# Mutating a minibinder against a Moorena calcium-binding protein

The binder covers a largely hydrophobic surface of strands and adjoining loops on a calcium-binding protein from Moorena.

Target sequence, possibly a single domain: MESFNNITGTPGNDTLSGTGANDQIDGLAGDDMIFGREGMNILFGREGNDRLEGGSQQDTIIGGTGNDTIFGSEGDNAIIGMSGDDVLYSGSGDDYINSGSGNDTIWLGGGKDLIILVNSDGFDTINNFQLGQTTLHVGDTSQISIVDGAKGAEISRNGELLGVVSWTQASTLNDNFDQVFV

Starting 65-residue binder: MKIEIELDEEGKKKLKEFLEKVKKDGGDIVLIDDENNIVEVKSPEDLLKLIKFLKETKYPVNRID

Modelled complex:
């Protein structure tokens, strides 16, 4: 079952809704609201400040440029923020989260979530980290430093801040390093 | 769609093996820039296969066009 309906917006601000089947929904430019609903959907925000909601089942959600708000909702989702200051809600299920560049805010739900941290023009804030469930990928770990900061554990590489794990002590990450960093 | 993947030498090897499997299964994901590891994906079905590869290997995605 791999056929996809194609739904394409306009360069302006759109509200696009999928069907109960597998949909590929492309907002194009503009500040869009995109709802995948049921099925295994692929959602593209493109340019603009978009709101994207995967819905049920496993979805692939790509924010694009601009400051996007993404809800994985149910299912094992792939959430890719790209550039801009994005707000990402993983939802339930085992999610893959590639926040991208910029200062992103990640709210983790249940399940085994994997976060790919990329440091280019900012750092990510990770909320609701759960030891034993949440894992982080930072690439080469040889130069990683984890210290306590004002809002939580601060993860840096070579003095450059990659992320802040909110309300979490640095010792929680350091004492469990191999379990957390994959 | 064009996707740039940040790969080390092992990752380049894994990508090439993955691309061969996709081709064998009737898909079409083409490496269009070997230096920057940019692939082109033309169908949603093949995009899902690539996403599964990325989840399994944990390589970062730099850009999606």
């Amino acid at each position: 079952m791999e056929s996809f309906n194609n739904i394409t917006g306009t360069p302006g601000n759109d509200t696009l809704s999928g069907t109960g089947a597998n949909d590929q929904i492309d907002g194009l430019a503009g500040d869009d609201m995109i709802f995948g609903r049921e099925g295994m959907n692929i959602l593209f925000g493109r340019e603009g400040n978009d709101r994207l909601e995967g819905g049920s089942q496993q979805d692939t959600i790509i924010g694009g440029t601009g400051n996007d708000t993404i809800f994985g909702s149910e299912g094992d989702n792939a959430i890719i923020g790209m550039s801009g200051d994005d707000v990402l809600y993983s939802g339930s299920g085992d999610d893959y989260i590639n926040s991208g560049s910029g200062n992103d805010t990640i709210w983790l739900g249940g399940g085994k979530d994997l976060i790919i941290l990329v440091n280019s023009d900012g750092f990510d804030t990770i909320n609701n980290f759960q030891l034993g469930q949440t894992t982080l990928h930072v690439g080469d770990t040889s130069q990683i430093s984890i210290v306590d900061g004002a809002k939580g554990a601060e993860i840096s590489r070579n003095g450059e801040l990659l992320g802040v794990v909110s309300w979490t002590q640095a010792s929680t990450l350091n004492d469990n390093f191999d379990q957390v960093f994959v | 769609m064009k996707i740039e993947i940040e790969l080390d030498e092992e990752g380049k090897k894994k990508l090439k093996e993955f691309l061969e499997k996709v081709k064998k299964d009737g898909g079409d994901i083409v490496l269009i820039d070997d230096e920057n590891n940019i692939v082109e994906v033309k169908s949603p079905e093949d995009l899902l296969k690539l996403i599964k590869f990325l989840k399994e290997t944990k390589y970062p995605v730099n850009r999606i066009d």

The binder's second helix lies across target F4, I42, F44, T60, A78 and Y96, while the following loop and last strand reach target L114, V118, I80 and M82. Every structure and outcome here comes from prediction, and no binding has been measured. Each trial mutates the incumbent, the best binder so far.

## Trial 1

Q: Binder I51 touches target T60, V61 grazes target Y96 and N98, and I64 meets target I80 and M82. Does I51→E + V61→I + I64→V raise predicted binding?

A: No, it lowers it, and the binder cannot be placed reliably. Burying a charge at 51 may be costly, though no mutation is tested separately.

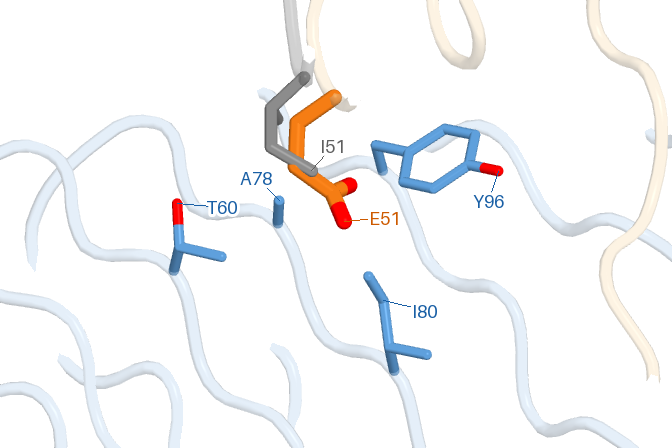
I51→E near target T60, A78, I80 and Y96, with the old side chain gray, the new one orange and target residues blue. Each close-up shows one of several predicted models, with close polar atoms joined by dashes; a bond that most other predictions lack is treated as absent in the text.

## Trial 2

Q: Binder D65, in the last strand, has no lasting target contact. How is predicted binding affected by D65→R?

A: It isn't, really. The arginine only brushes target R46, so this position seems peripheral.

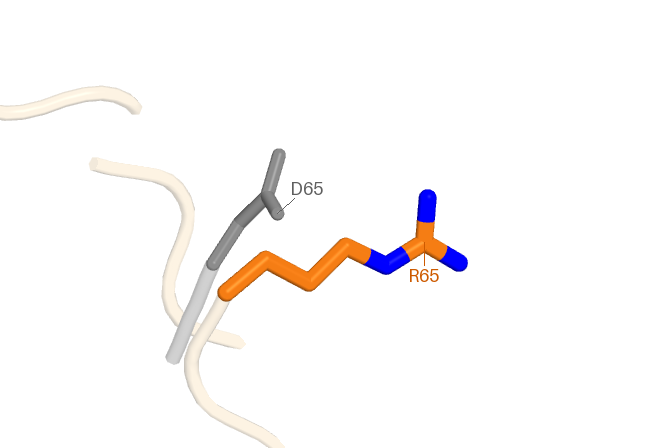
D65→R, with no target residue near enough to draw.

## Trial 3

Q: Binder K55, in the helix, rests against target A78 and Y96. How does K55→F compare with the incumbent?

A: It is predicted to bind about as well. The ring meets target D94, D95 and Y96, while binder K58 loses target H137. Acidic neighbours probably offer a phenyl ring little.

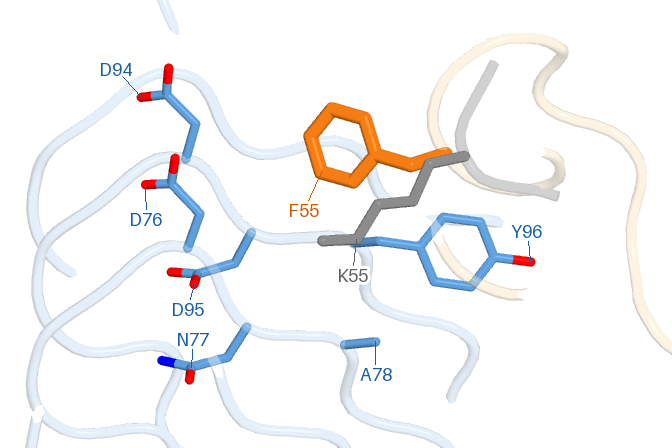
K55→F beside target A78, D94, D95 and Y96.

## Trial 4

Q: Binder I64 sits against target I80 and M82. Does I64→L raise predicted binding?

A: No, it stays flat. Leucine keeps both partners and adds target I62, so this greasy patch appears to accept either shape.

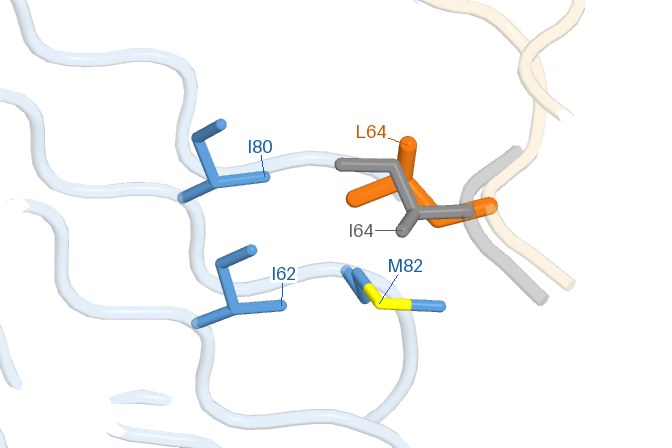
I64→L with target I62, I80 and M82.

## Trial 5

Q: Binder P44, early in the helix, touches target F4. What does P44→S do to predicted binding?

A: Very little. Serine retains target F4 and hydrogen-bonds to target Q24, perhaps only replacing bonds that water would supply.

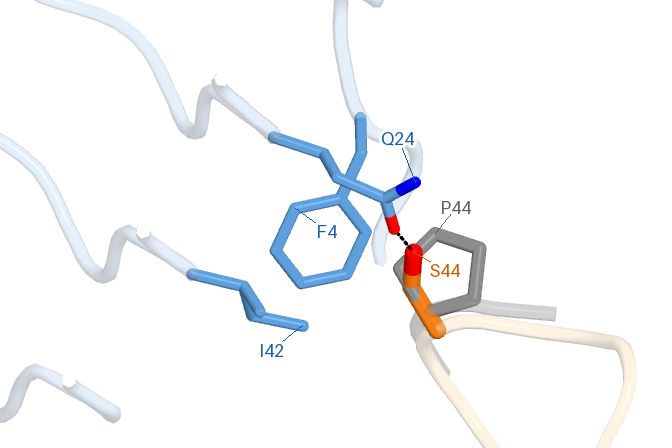
P44→S near target F4, Q24 and I42.

## Trial 6

Q: Binder M1 meets target F44, E45 meets target F4, and K55 meets target A78 and Y96. How does M1→Y + E45→D + K55→L bind relative to the incumbent?

A: More weakly, by prediction, with no dependable placement. Three contact positions change together, and the contacts cannot tell us which matters.

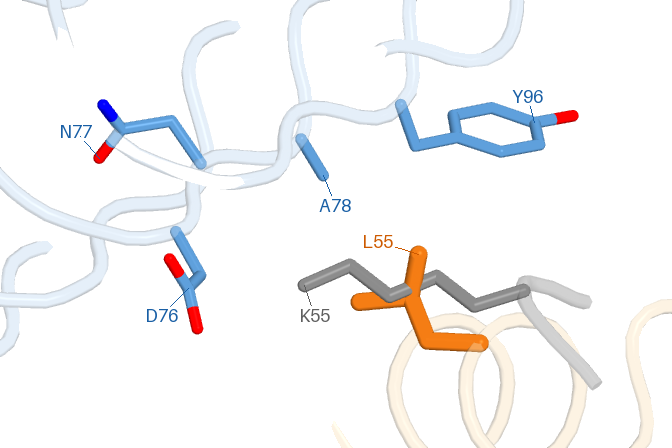
K55→L near target D76, N77, A78 and Y96.

## Trial 7

Q: Binder L47 touches target I42 and F44, K55 touches target A78 and Y96, and P60 touches target V118. Does L47→V + K55→P + P60→V raise predicted binding?

A: No, it falls, and the docking becomes uncertain. Proline could distort the helix and valine shortens a hydrophobic contact, but neither explanation is isolated.

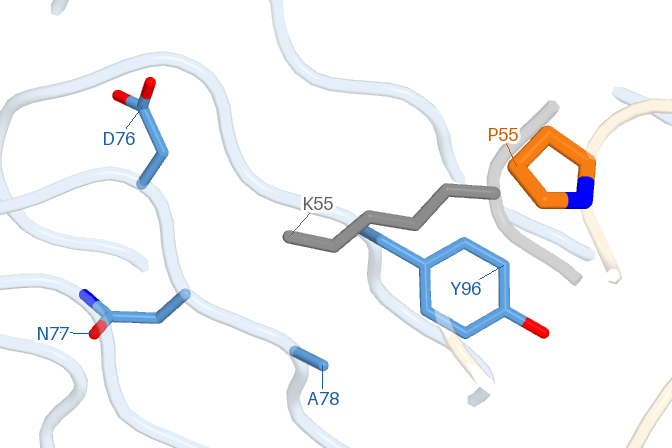
K55→P, overlaid on the incumbent's pose, near target A78 and Y96.

## Trial 8

Q: Binder P44 touches target F4, L48 touches target F4 and I42, and D65 has no regular partner. How is predicted binding affected by P44→K + L48→K + D65→E?

A: Negatively, and no trustworthy complex emerges. One plausible cause is the charge at 48, where leucine lies against two nonpolar side chains.

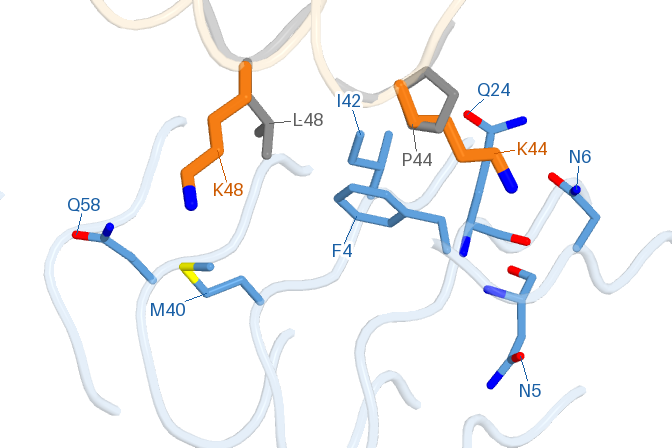
P44→K + L48→K, overlaid on the incumbent's pose, near target F4, Q24 and I42.

## Trial 9

Q: Binder E45 touches target F4, and I64 touches target I80 and M82. Binder K58 lies against target L114, H137 and V182, with a backbone hydrogen bond to H137. How does E45→W + K58→E + I64→L compare with the incumbent?

A: It is predicted to bind more weakly, in no clear position. Since I64→L alone is neutral, suspicion falls on the bulky tryptophan or the charge reversal.

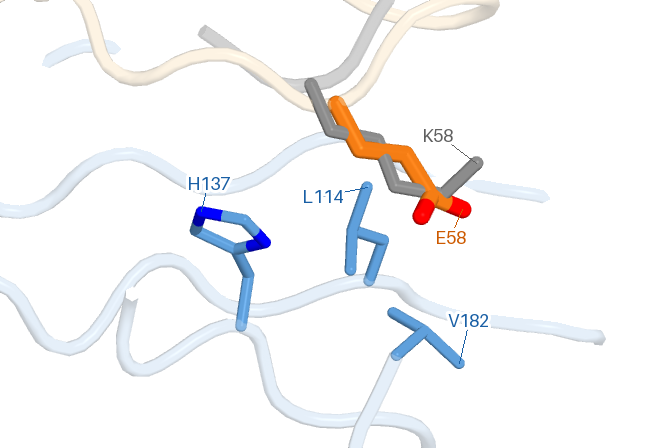
K58→E beside target L114, H137 and V182.

## Trial 10

Q: Binder E45 contacts target F4, L47 contacts target I42 and F44, and I64 contacts target I80 and M82. Does E45→D + L47→H + I64→L raise predicted binding?

A: No, it is level. Aspartate touches target M1 and hydrogen-bonds to the backbone of target E2, histidine keeps only target F44, and leucine skims target T65 and M82. New backbone hydrogen bonds from binder Y59 and V61 to target N98 may offset the thinner packing.

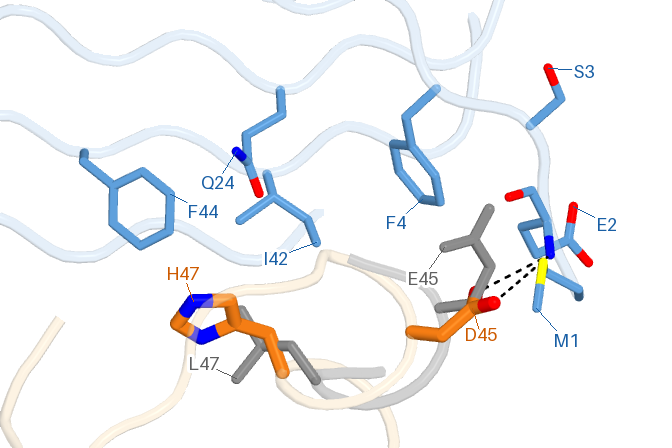
E45→D + L47→H near target M1, E2, F4, I42 and F44.

## Trial 11

Q: Binder L54, late in the helix, only grazes target Y96. How does predicted binding respond to L54→E?

A: It drops sharply, and the model cannot settle on a placement. So light a contact hardly explains this. The leucine may support the binder's own fold, or a charge may be unwelcome here.

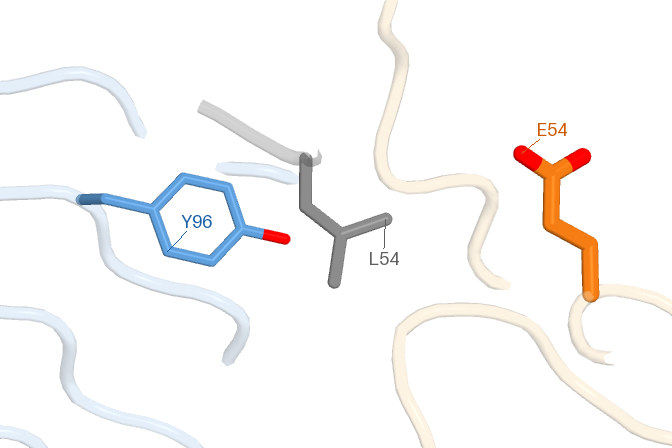
L54→E, overlaid on the incumbent's pose, beside target Y96.

## Trial 12

Q: Binder loop residues E6 and D34 have no lasting target contacts, while L47 touches target I42 and F44. How does E6→N + D34→E + L47→F bind compared with the incumbent?

A: Much more tightly, according to the prediction, and it becomes the incumbent with all three mutations. Phenylalanine keeps both partners and reaches target I62. Binder K58 gains target I116 but loses its hydrogen bond to target H137. The mutated loop residues remain unengaged, so fuller hydrophobic packing at 47 is the likeliest reason, although it is not tested alone.

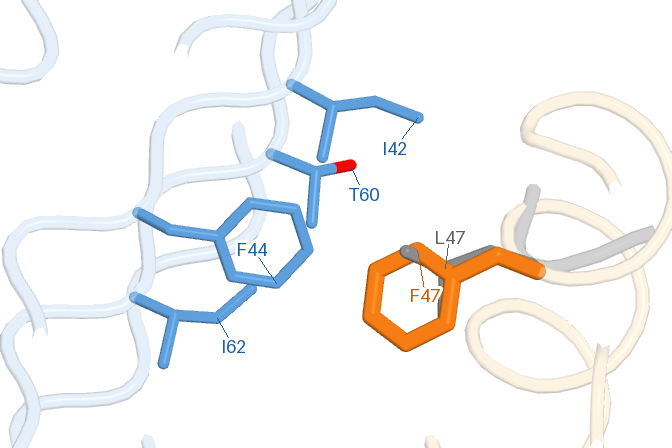
L47→F among target I42, F44, T60 and I62.

## Trial 13

Q: Binder P44 now touches target F4 and Q24, E45 touches target M1 and F4, and F47 touches target I42, F44 and I62. Does P44→S + E45→K + F47→I raise predicted binding?

A: No, it lowers it greatly. Serine again hydrogen-bonds to target Q24, but lysine only brushes target M1. Binder positions 47 and 64 both lose target I62, though binder M1 gains it. As P44→S was neutral earlier, the lost ring or the reversed charge is more likely responsible.

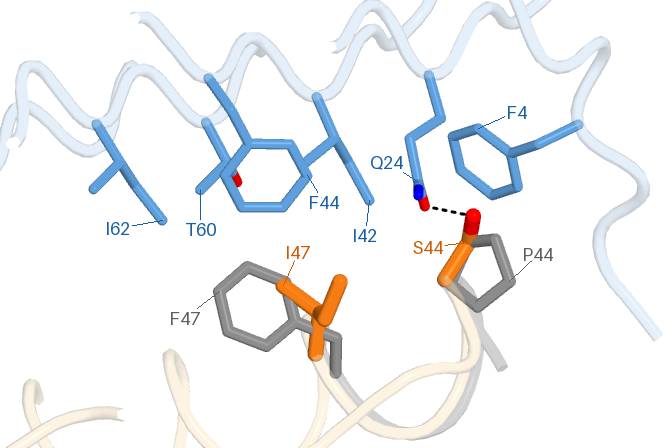
P44→S + F47→I near target F4, Q24, I42, F44 and I62.

## Trial 14

Q: Binder D28 sits in a loop without a regular target partner. How is predicted binding affected by D28→K?

A: Hardly at all. Lysine finds no partner either, which probably explains the indifference to charge.

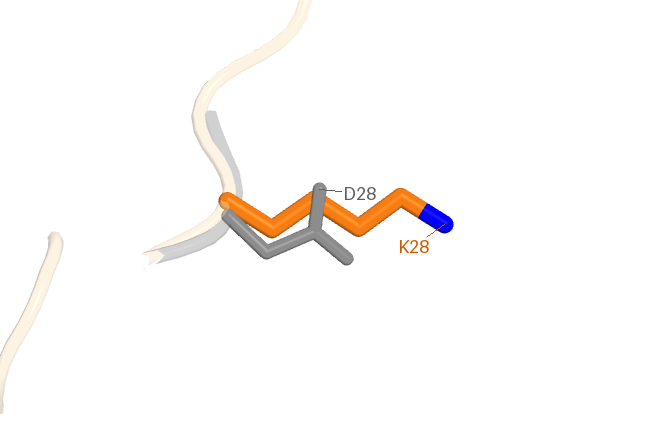
D28→K, with no target residue close enough to show.

## Trial 15

Q: Binder P60, in the loop after the helix, rests on target V118. How does P60→G compare with the incumbent?

A: It is predicted to bind more tightly and becomes the incumbent. Glycine only skims target Y96, N98 and I116. However, binder F47 gains target T60, L54 settles against target Y96, and K55 hydrogen-bonds to the backbone of target D76, while K58 loses target I116 and H137. A more flexible loop may let the helix seat better.

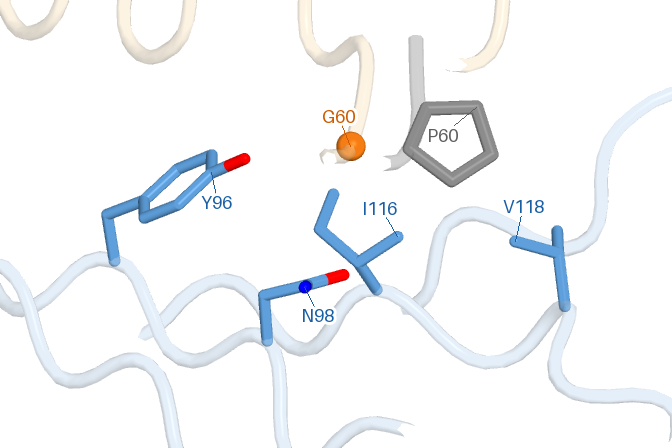
P60→G near target Y96, N98, I116 and V118.

## Trial 16

Q: Binder E45 meets target F4, F47 meets target I42, F44, T60 and I62, and I51 meets target T60. Does E45→F + F47→Y + I51→Q raise predicted binding?

A: No, it falls steeply, leaving no reliable arrangement. Polar groups at 47 and 51 may suit the hydrophobic surface poorly, though the new ring at 45 could also contribute.

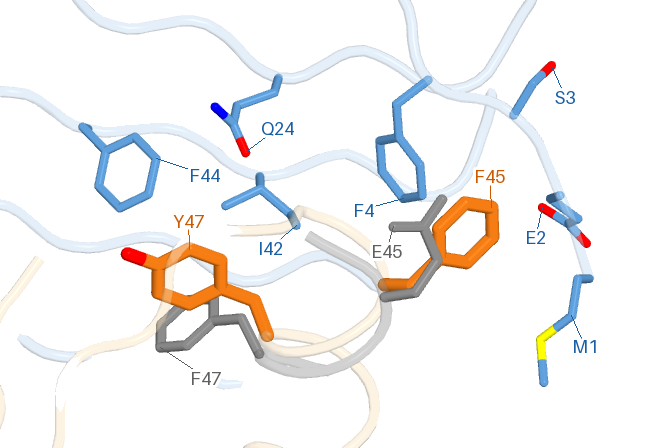
E45→F + F47→Y near target F4, I42 and F44.

## Trial 17

Q: Binder N6 now grazes target V118, P44 touches target F4 and Q24, and V61 has a backbone hydrogen bond to target N98. What does N6→V + P44→I + V61→S do to predicted binding?

A: It weakens it severely, and the binder shifts. Valine meets target V118 and N119, isoleucine meets target Q24 and F44, and serine meets target M82. Despite gains elsewhere, binder F47 loses target I42 and T60, and E45 loses target F4. Unseating the helix probably outweighs the new contacts.

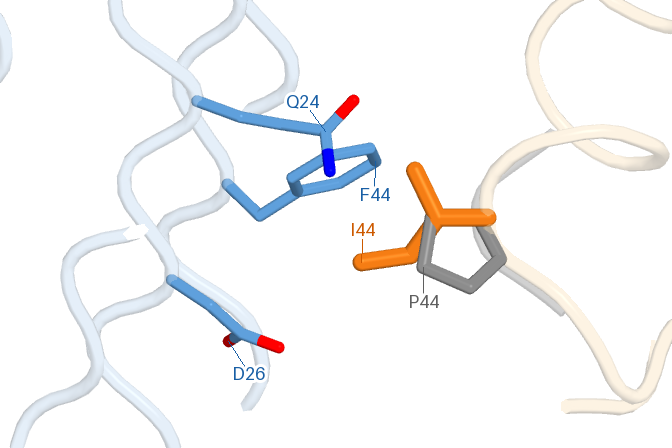
P44→I near target Q24, D26 and F44, with the old binder laid onto the new pose.

## Trial 18

Q: Binder P44 touches target F4 and Q24, D46 has no lasting partner, and G60 skims target Y96, N98 and I116. How does P44→V + D46→E + G60→K bind relative to the incumbent?

A: Far more weakly, the model predicts. Valine touches target F4 and I42, glutamate stays unengaged, and lysine brushes target N98, V118, N119 and S120. Binder K58 regains target H137, but E45 loses target F4, L54 loses target Y96, and K55 loses its bond to target D76. Those last two arrived with glycine, hinting that its replacement contributes.

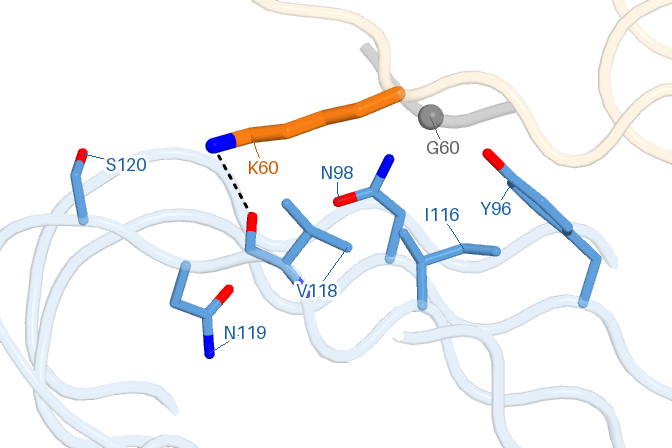
G60→K near target N98, V118, N119 and S120.

## What does this target want from a binder?

The best design, from trial 15, carries E6→N + D34→E + L47→F + P60→G. It has a confidently modelled interface and is predicted to bind far better than the start.

Final sequence: MKIEINLDEEGKKKLKEFLEKVKKDGGDIVLIDEENNIVEVKSPEDFLKLIKFLKETKYGVNRID

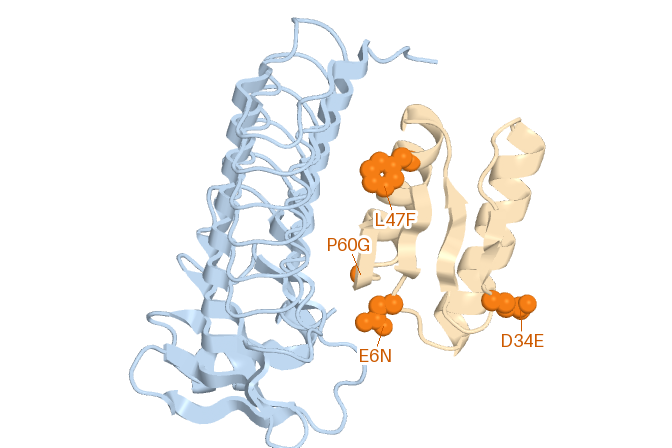
The final complex, with the target pale blue, the binder pale orange and the changed side chains as orange spheres.

The predictions favor a hydrophobic helix face: binder F47 spanning target I42, F44, T60 and I62, L48 against target F4 and I42, I51 on target T60, and L54 on target Y96. After the helix, they favor glycine at binder position 60, in a loop that makes backbone hydrogen bonds to target Y96 and N98. An aliphatic side chain at binder 64 covers target I62, I80 and M82.

There appears to be some latitude at binder 28 and 65, and for serine at 44 or phenylalanine at 55. The predictions argue against glutamate at 54. Less certainly, because these mutations come in groups, they discourage charges at 48 and 51, proline at 55, bulky residues at 45, and replacing binder F47 or G60.